User: The target is a Uma2 family endonuclease from Streptosporangiales.

Target sequence: MMAALPDDYWLLSIRQQPEQMTAAEYEALPEDISKMIEIVDGYVVFCESPTREHQKAGLRLVTLIERHARSAMKRGHDCLDANIDVDLRIRDIPLSNRRPDVILYRCIDRGDRLRPEHALLVVEIVSPGSETQDTMDKLAEYAKAGIPHYWIARLDDTGVSLIQLYQIDPATLLYKHTGTVMKAEAGGPPEISVPIPITVDWAALEY

Starting minibinder: MRKWDYLEKDLKSGKKKFKLRMLMAFRGNKVSIFAILFRTDIPKSSGSELEINVKVPESKLEKALKEIKKKVEEVMK

Computed backbone of the complex, before any changes:
């Protein structure tokens, strides 16, 4: 007698939805859904599906960064951790929640939420032909949140071929472009001194 | 102002059991739709049966949802 819900039932809920998503609503989403979105001032922004190359570059970068974080800790640095695609809670109200491609941060307790004050470095990975506007929007947002370092890692056919370096100006909360390191034909691997010493081994950043 | 909607449905085809999860977000005249279909009668580690990530004009939303339904039904066979 009673059938399953009619085929069009899923369309009926659209007209009643709130305009902005709250932290509680975001946290109620299952992870396979929430990992596909970012929230900017309560508004949902869908993440583009990463290519296989984008995912591999993320793995390469986090591996490089984590290795150097481990070396820095052996030399006396406070506890550091690195991860990919984890929630970064910029603000609770209105909700702003980003999922940076790679993040280096000061260790937090299990169950604590990762916030800008924990972050040392956020990395955005950009494929050829990707939209520059989204990268610049994130640059402004992370700077306003006070995150000390931001990298834009750019890909070519071989892997990560170039990294643009930005450092916060704490007086203005704007990033300053402090340098670019490029895969060179000659010379040794570039050295980045902040937020921790990192030797950019381009071979380690190949697909 | 932008809107969003989340839908979750349990589905069956014979002895197979599935879950469909779908998120929609409206921005300007566009709608972004993410849908994932996976088996619930086997371990989830087997991966998803279908993933859809599209952005369509709002005027084409009903057509897009019908196409997603058709793909879901084809996969469930």

Expert: Every structure and binding outcome here is computed, with nothing measured.

User: The first round swaps L23V on the binder's second strand, where Leu23 contacts target Ile33, Ile37 and Phe46. How does predicted engagement change?

Expert: It weakens, and the starting design remains the incumbent. No reliable pose emerges; valine may be too short for this hydrophobic patch.

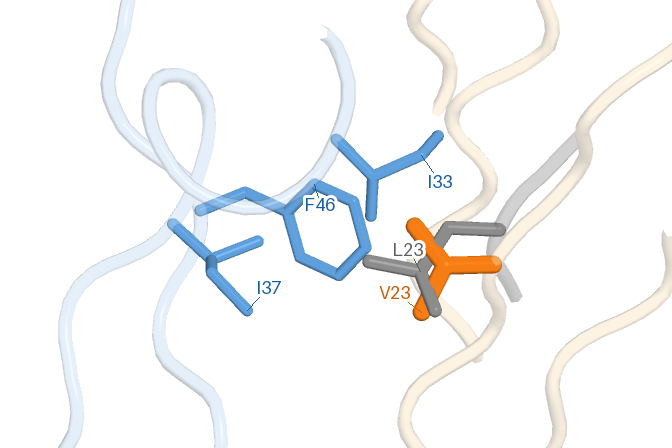
L23V beside target Ile33, Ile37 and Phe46, with the old side chain gray, the new orange and target residues blue. Throughout, dashed lines are the polar contacts of just the one model drawn; the text follows the consensus of the predictions, so the two can differ.

User: In strand one, Asp5 hydrogen-bonds to target Ser13 and touches Ile14 and Gln17. Is D5H's predicted effect positive, negative or null?

Expert: Null, so the incumbent stays. Histidine touches the same residues and hydrogen-bonds to Ile14's backbone instead, apparently an even trade.

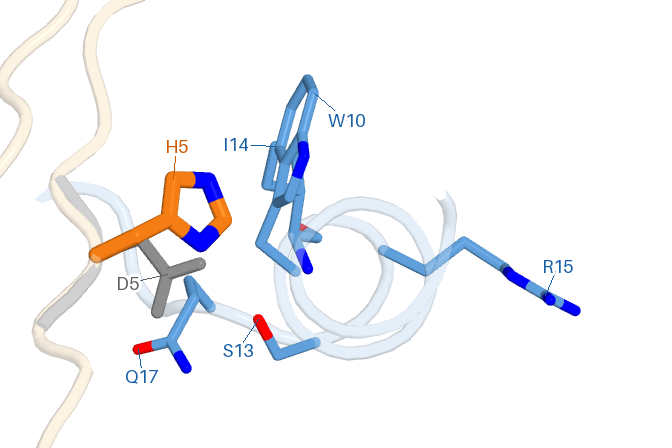
D5H near target Ser13, Ile14 and Gln17.

User: Lys3 grazes target Ile14, Pro18 and Glu19; Arg21 contacts Pro30 and Ile33 and salt-bridges Asp32. Is K3G/R21L predicted to bind worse?

Expert: No, better, and it becomes the incumbent. Gly3 makes little contact. Leu21 loses the bridge but keeps Pro30 and Ile33, which plausibly suit a nonpolar partner. Binder Trp4 also gains a backbone-to-backbone hydrogen bond with target Pro18. Neither swap can take sole credit.

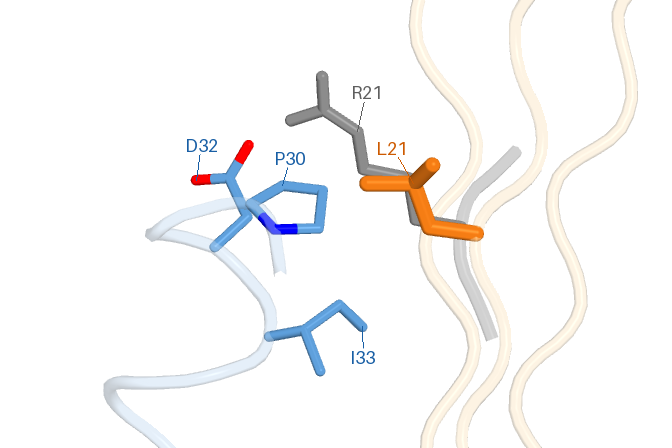
R21L with target Pro30, Asp32 and Ile33.

User: Met1 has no steady contact; Trp4 rests against target Pro18, Met21, Glu25 and Val44. Is M1H/W4F a predicted gain, loss or neutral?

Expert: A large loss, with no dependable pose. Phenylalanine may cover too little of tryptophan's site, though M1H could contribute.

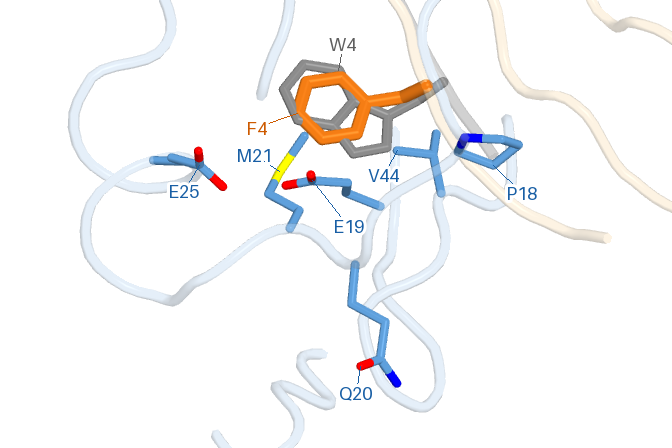
W4F among target Pro18, Met21, Glu25 and Val44.

User: W4L/E62V replaces that same tryptophan and helical Glu62, which brushes target Leu11. What happens to modelled engagement?

Expert: It weakens sharply, leaving no trustworthy pose. Losing the broad indole ring is the likelier cause, since Glu62 contributes little contact.

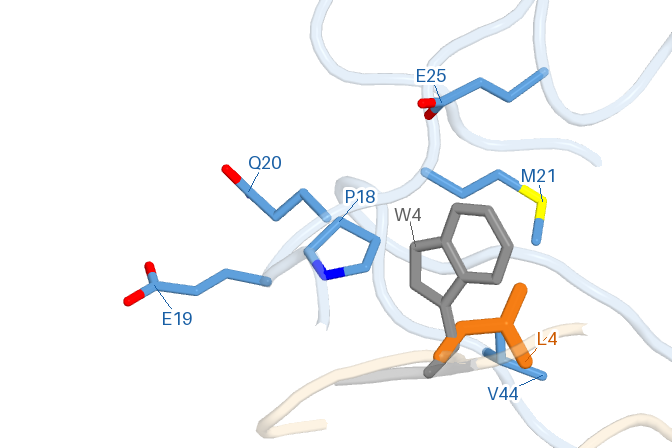
W4L overlaid on the earlier pose, near target Pro18, Met21 and Val44.

User: Asp5 hydrogen-bonds to target Ser13 and Ile14's backbone; Leu7 contacts Tyr9 and Trp10. What is D5A/L7V's predicted effect?

Expert: Positive, giving a new incumbent. Ala5 only skims Ser13 and Gln17, and Val7 keeps Tyr9. Those hydrogen bonds seem dispensable, but the reduced contacts don't explain the gain.

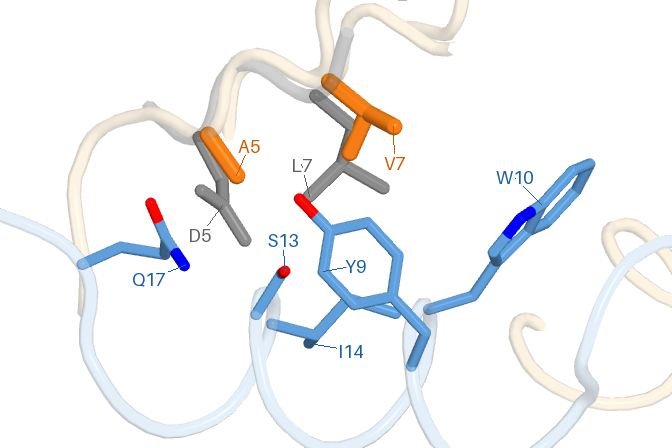
D5A/L7V beside target Tyr9, Trp10, Ser13 and Gln17.

User: Arg2 grazes target Gln17 and Glu19, and Lys9 grazes target Leu5. Is R2I/K9I predicted to bind worse?

Expert: Yes, so it is dropped. Ile2 reaches target Tyr43, and Ile9 meets Leu5 and Tyr9. The added packing doesn't account for the decline.

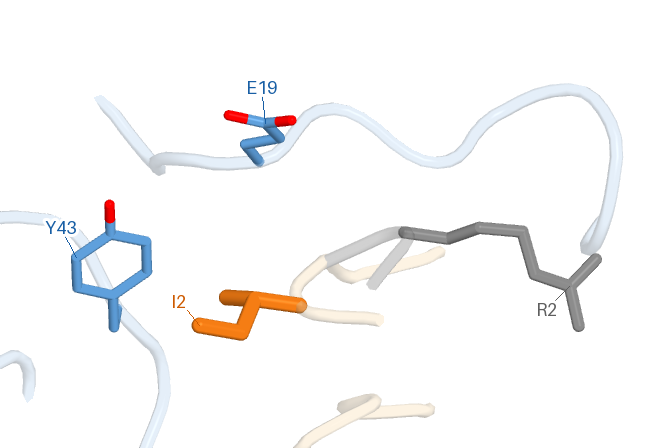
R2I near target Glu19 and Tyr43, with the old binder overlaid on the new pose.

User: Ala25 sits against target Val44 and Phe46; Asn53, in strand four, brushes Met36, Phe46, Cys47 and Ser49. How would you label A25Y/N53D?

Expert: A large predicted loss. Tyr25 keeps both partners and Asp53 hydrogen-bonds to Ser49, but binder Trp4 loses its packing on target Pro18. Tyrosine's bulk may disturb the fit, although neither swap is isolated.

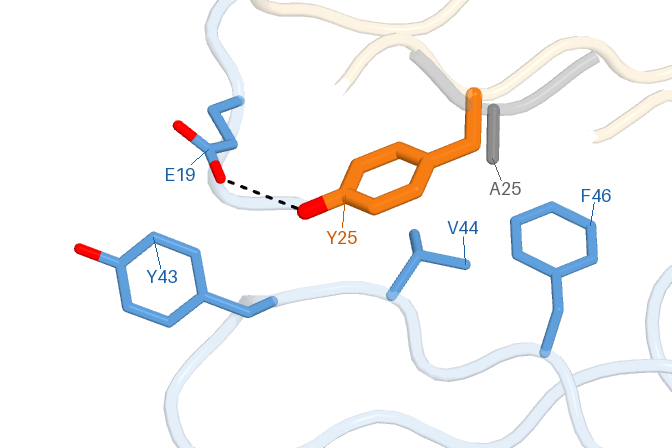
A25Y beside target Val44 and Phe46.

User: E8K/N53F replaces that asparagine and Glu8, which lightly touches target Pro30. How does computed engagement respond?

Expert: It weakens greatly. In a different pose, Lys8 contacts target Glu19 and Gln20 and salt-bridges Glu25, while Phe53 finds no steady partner. The bridge apparently cannot make up for the rearrangement.

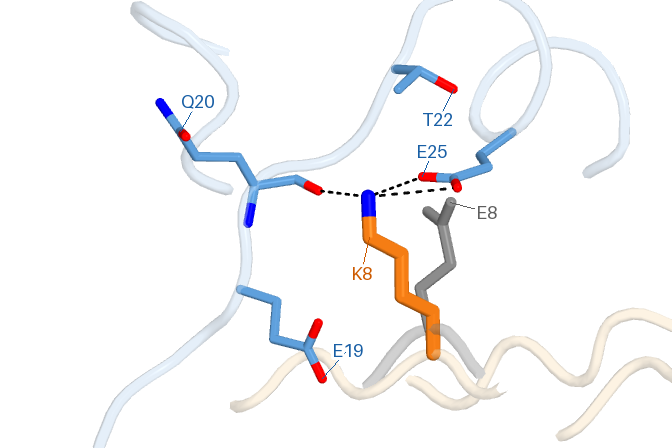
E8K near target Glu19, Gln20 and Glu25, with the old binder overlaid on the new pose.

User: R2N replaces the arginine skimming target Gln17 and Glu19. Which way does predicted affinity move?

Expert: Up, making this the incumbent. Asn2 lies against target Tyr43, while binder Lys69 loses its salt bridge to target Asp7. Isoleucine also reached Tyr43, so that contact alone is no explanation; a short polar side chain may suit this spot.

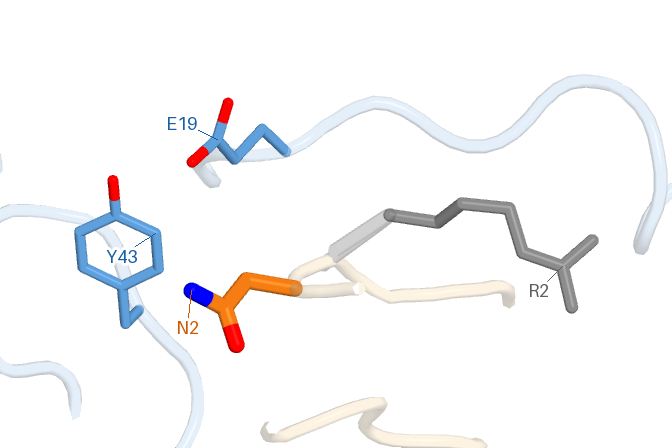
R2N near target Glu19 and Tyr43, with the old binder overlaid on the new pose.

User: Glu8 still just brushes target Pro30. Is E8F expected to bind worse?

Expert: Yes. Phe8 contacts target Glu19, Gln20, Met21 and Glu25 in a changed pose. Like Lys8, it occupies part of binder Trp4's site, suggesting glutamate helps preserve the incumbent's alignment.

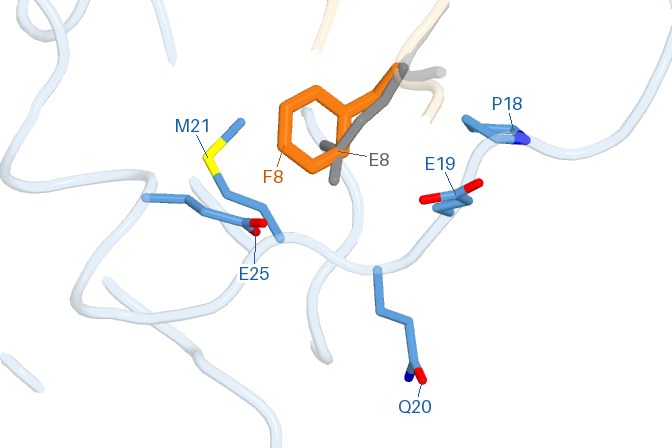
E8F near target Glu19, Met21 and Glu25, with the old binder overlaid on the new pose.

User: Ala5 grazes target Ser13, Ile14 and Gln17; binder Leu11 grazes Tyr9. Gain, loss or neutral for A5K/L11K?

Expert: A heavy predicted loss, without a credible pose. Histidine was tolerated at position 5, so size alone seems insufficient; added positive charge or losing binder Leu11 may matter.

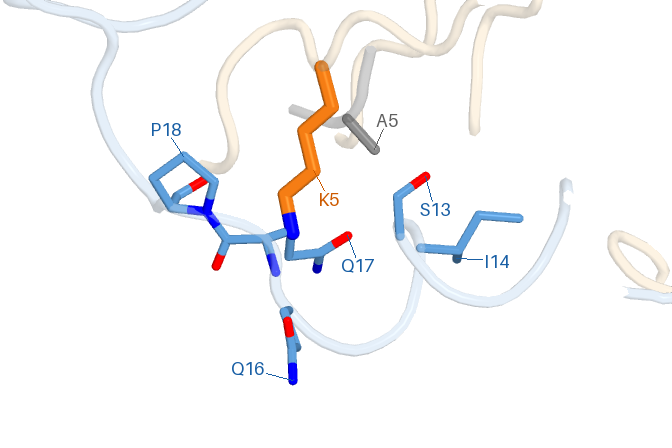
A5K overlaid on the earlier pose, near target Ser13, Ile14 and Gln17.

User: Trp4 spans target Pro18, Gln20, Met21, Glu25 and Val44; helical Ile68 brushes Trp10. What does W4D/I68V do to predicted engagement?

Expert: It weakens it severely. The pose shifts: Asp4 meets target Val45 and Phe46, Val68 lacks steady contact, and binder Tyr6 leaves target Leu29, Pro30 and Ile33 for Met21 and Val44. Aspartate probably cannot anchor the strand as tryptophan does.

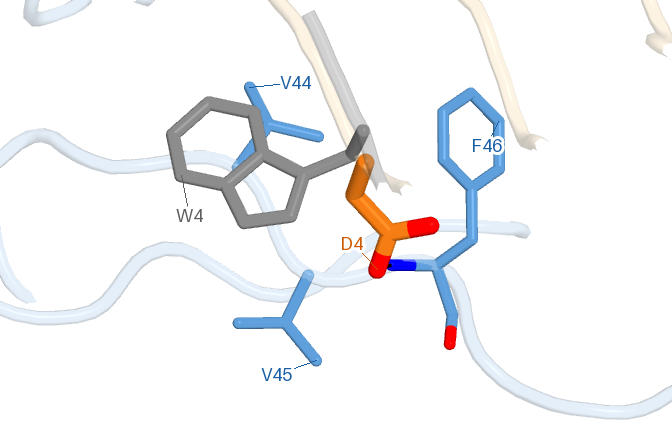
W4D near target Val45 and Phe46, with the old binder overlaid on the new pose.

User: Gly3 skims target Pro18 and Glu19; Ile52 has no steady contact. What is G3K/I52V's modelled effect?

Expert: Negative. Lys3 touches target Ile14 and hydrogen-bonds to its backbone, Val52 still lacks a partner, and the pose shifts. Glycine may let strand one settle better, though I52V could affect the fold.

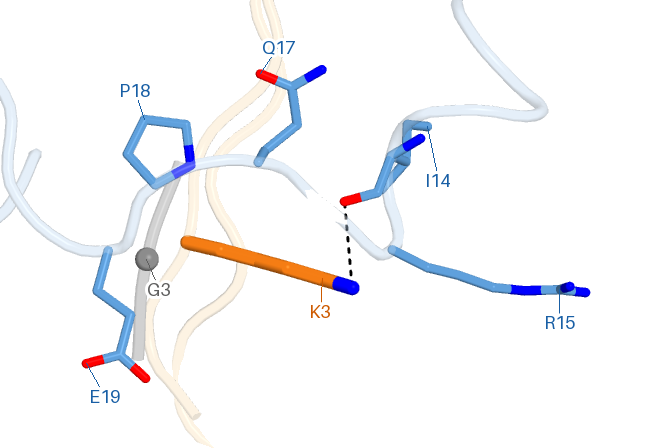
G3K near target Ile14, Pro18 and Glu19.

User: Leu23 contacts target Ile33, Ile37 and Phe46; Ala25 contacts Val44 and Phe46. Is L23M/A25I predicted to bind worse?

Expert: Yes. Met23 trades Ile37 for Val44, Ile25 adds Val45, and the pose moves. This patch seems to need the right shape as well as hydrophobicity.

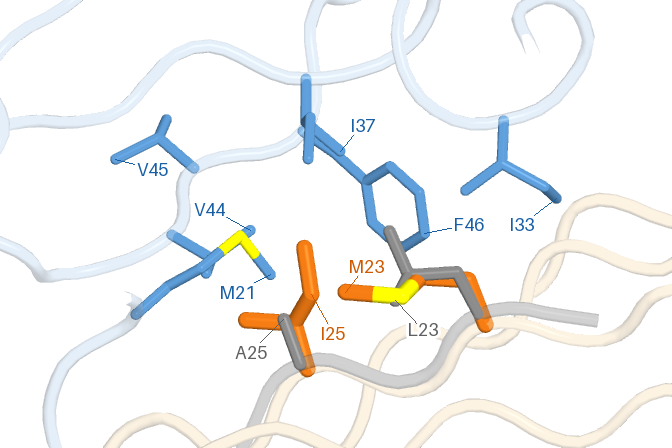
L23M/A25I against target Ile33, Ile37, Val44 and Phe46.

User: L11R/A25T replaces that alanine and the leucine grazing target Tyr9. How would you label it?

Expert: A large predicted loss, with no convincing pose. Threonine may crowd target Val44 and Phe46, but this also repeats the introduction of positive charge at binder position 11.

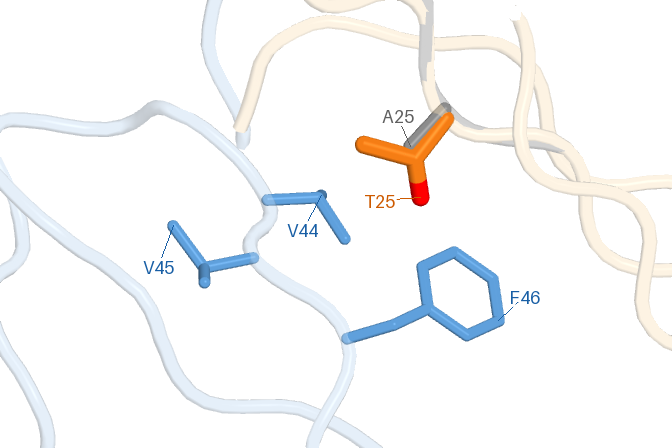
A25T overlaid on the earlier pose, near target Val44 and Phe46.

User: Met24, in strand two, touches target Ile14. How does M24I change expected engagement?

Expert: Hardly at all, so the incumbent stays. Ile24 has no steady target contact, suggesting that the Ile14 contact contributes little.

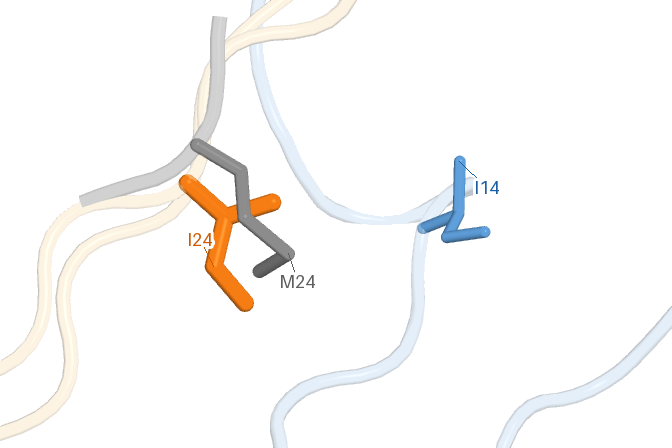
M24I near target Ile14.

User: Phe34, in strand three, lies against target Ile33, Met36 and Phe46. What is F34D's predicted effect?

Expert: Strongly negative, and no reliable pose remains. Aspartate removes the aromatic packing and probably puts an unpaired charge against hydrophobic side chains.

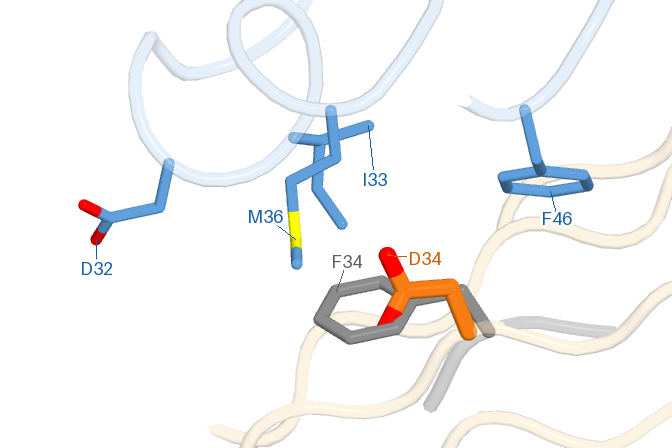
F34D beside target Ile33, Met36 and Phe46.

User: Which design comes out best overall?

Expert: The one carrying R2N/K3G/D5A/L7V/R21L. It is predicted to bind far better than the start, with a confidently modelled interface.

Final sequence: MNGWAYVEKDLKSGKKKFKLLMLMAFRGNKVSIFAILFRTDIPKSSGSELEINVKVPESKLEKALKEIKKKVEEVMK

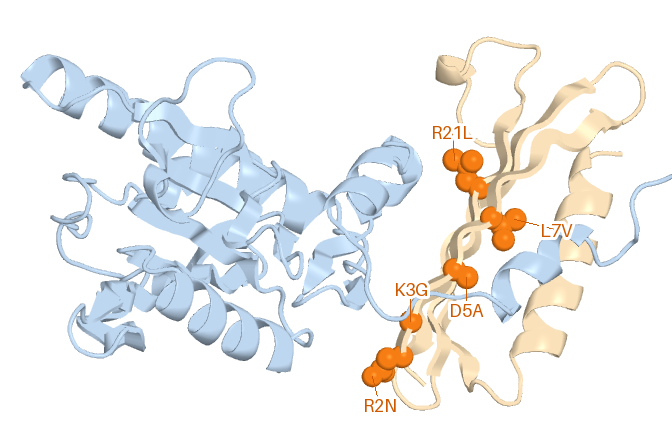
The final complex, with the target pale blue, the binder pale orange and changed side chains as orange spheres.

User: What does this target want from a binder?

Expert: The predictions favor a closely fitted hydrophobic strand surface. Single swaps support binder Leu23 against target Ile33, Ile37 and Phe46, and aromatic Phe34 against Ile33, Met36 and Phe46. Paired swaps suggest keeping broad Trp4 over target Pro18, Met21 and Val44, and small Ala25 against Val44 and Phe46. Binder Tyr6 and Leu21 add nonpolar packing on target Pro30 and Ile33.

Around that core, the predictions favor binder Asn2 beside target Tyr43, Glu8 retained and, less certainly, compact residues at positions 3, 5 and 7. They argue against shrinking binder residues 4 or 23, putting aspartate at 34 and, tentatively, enlarging 25 or placing positive charge at 11. Extra contacts that come with a displaced pose are also best avoided.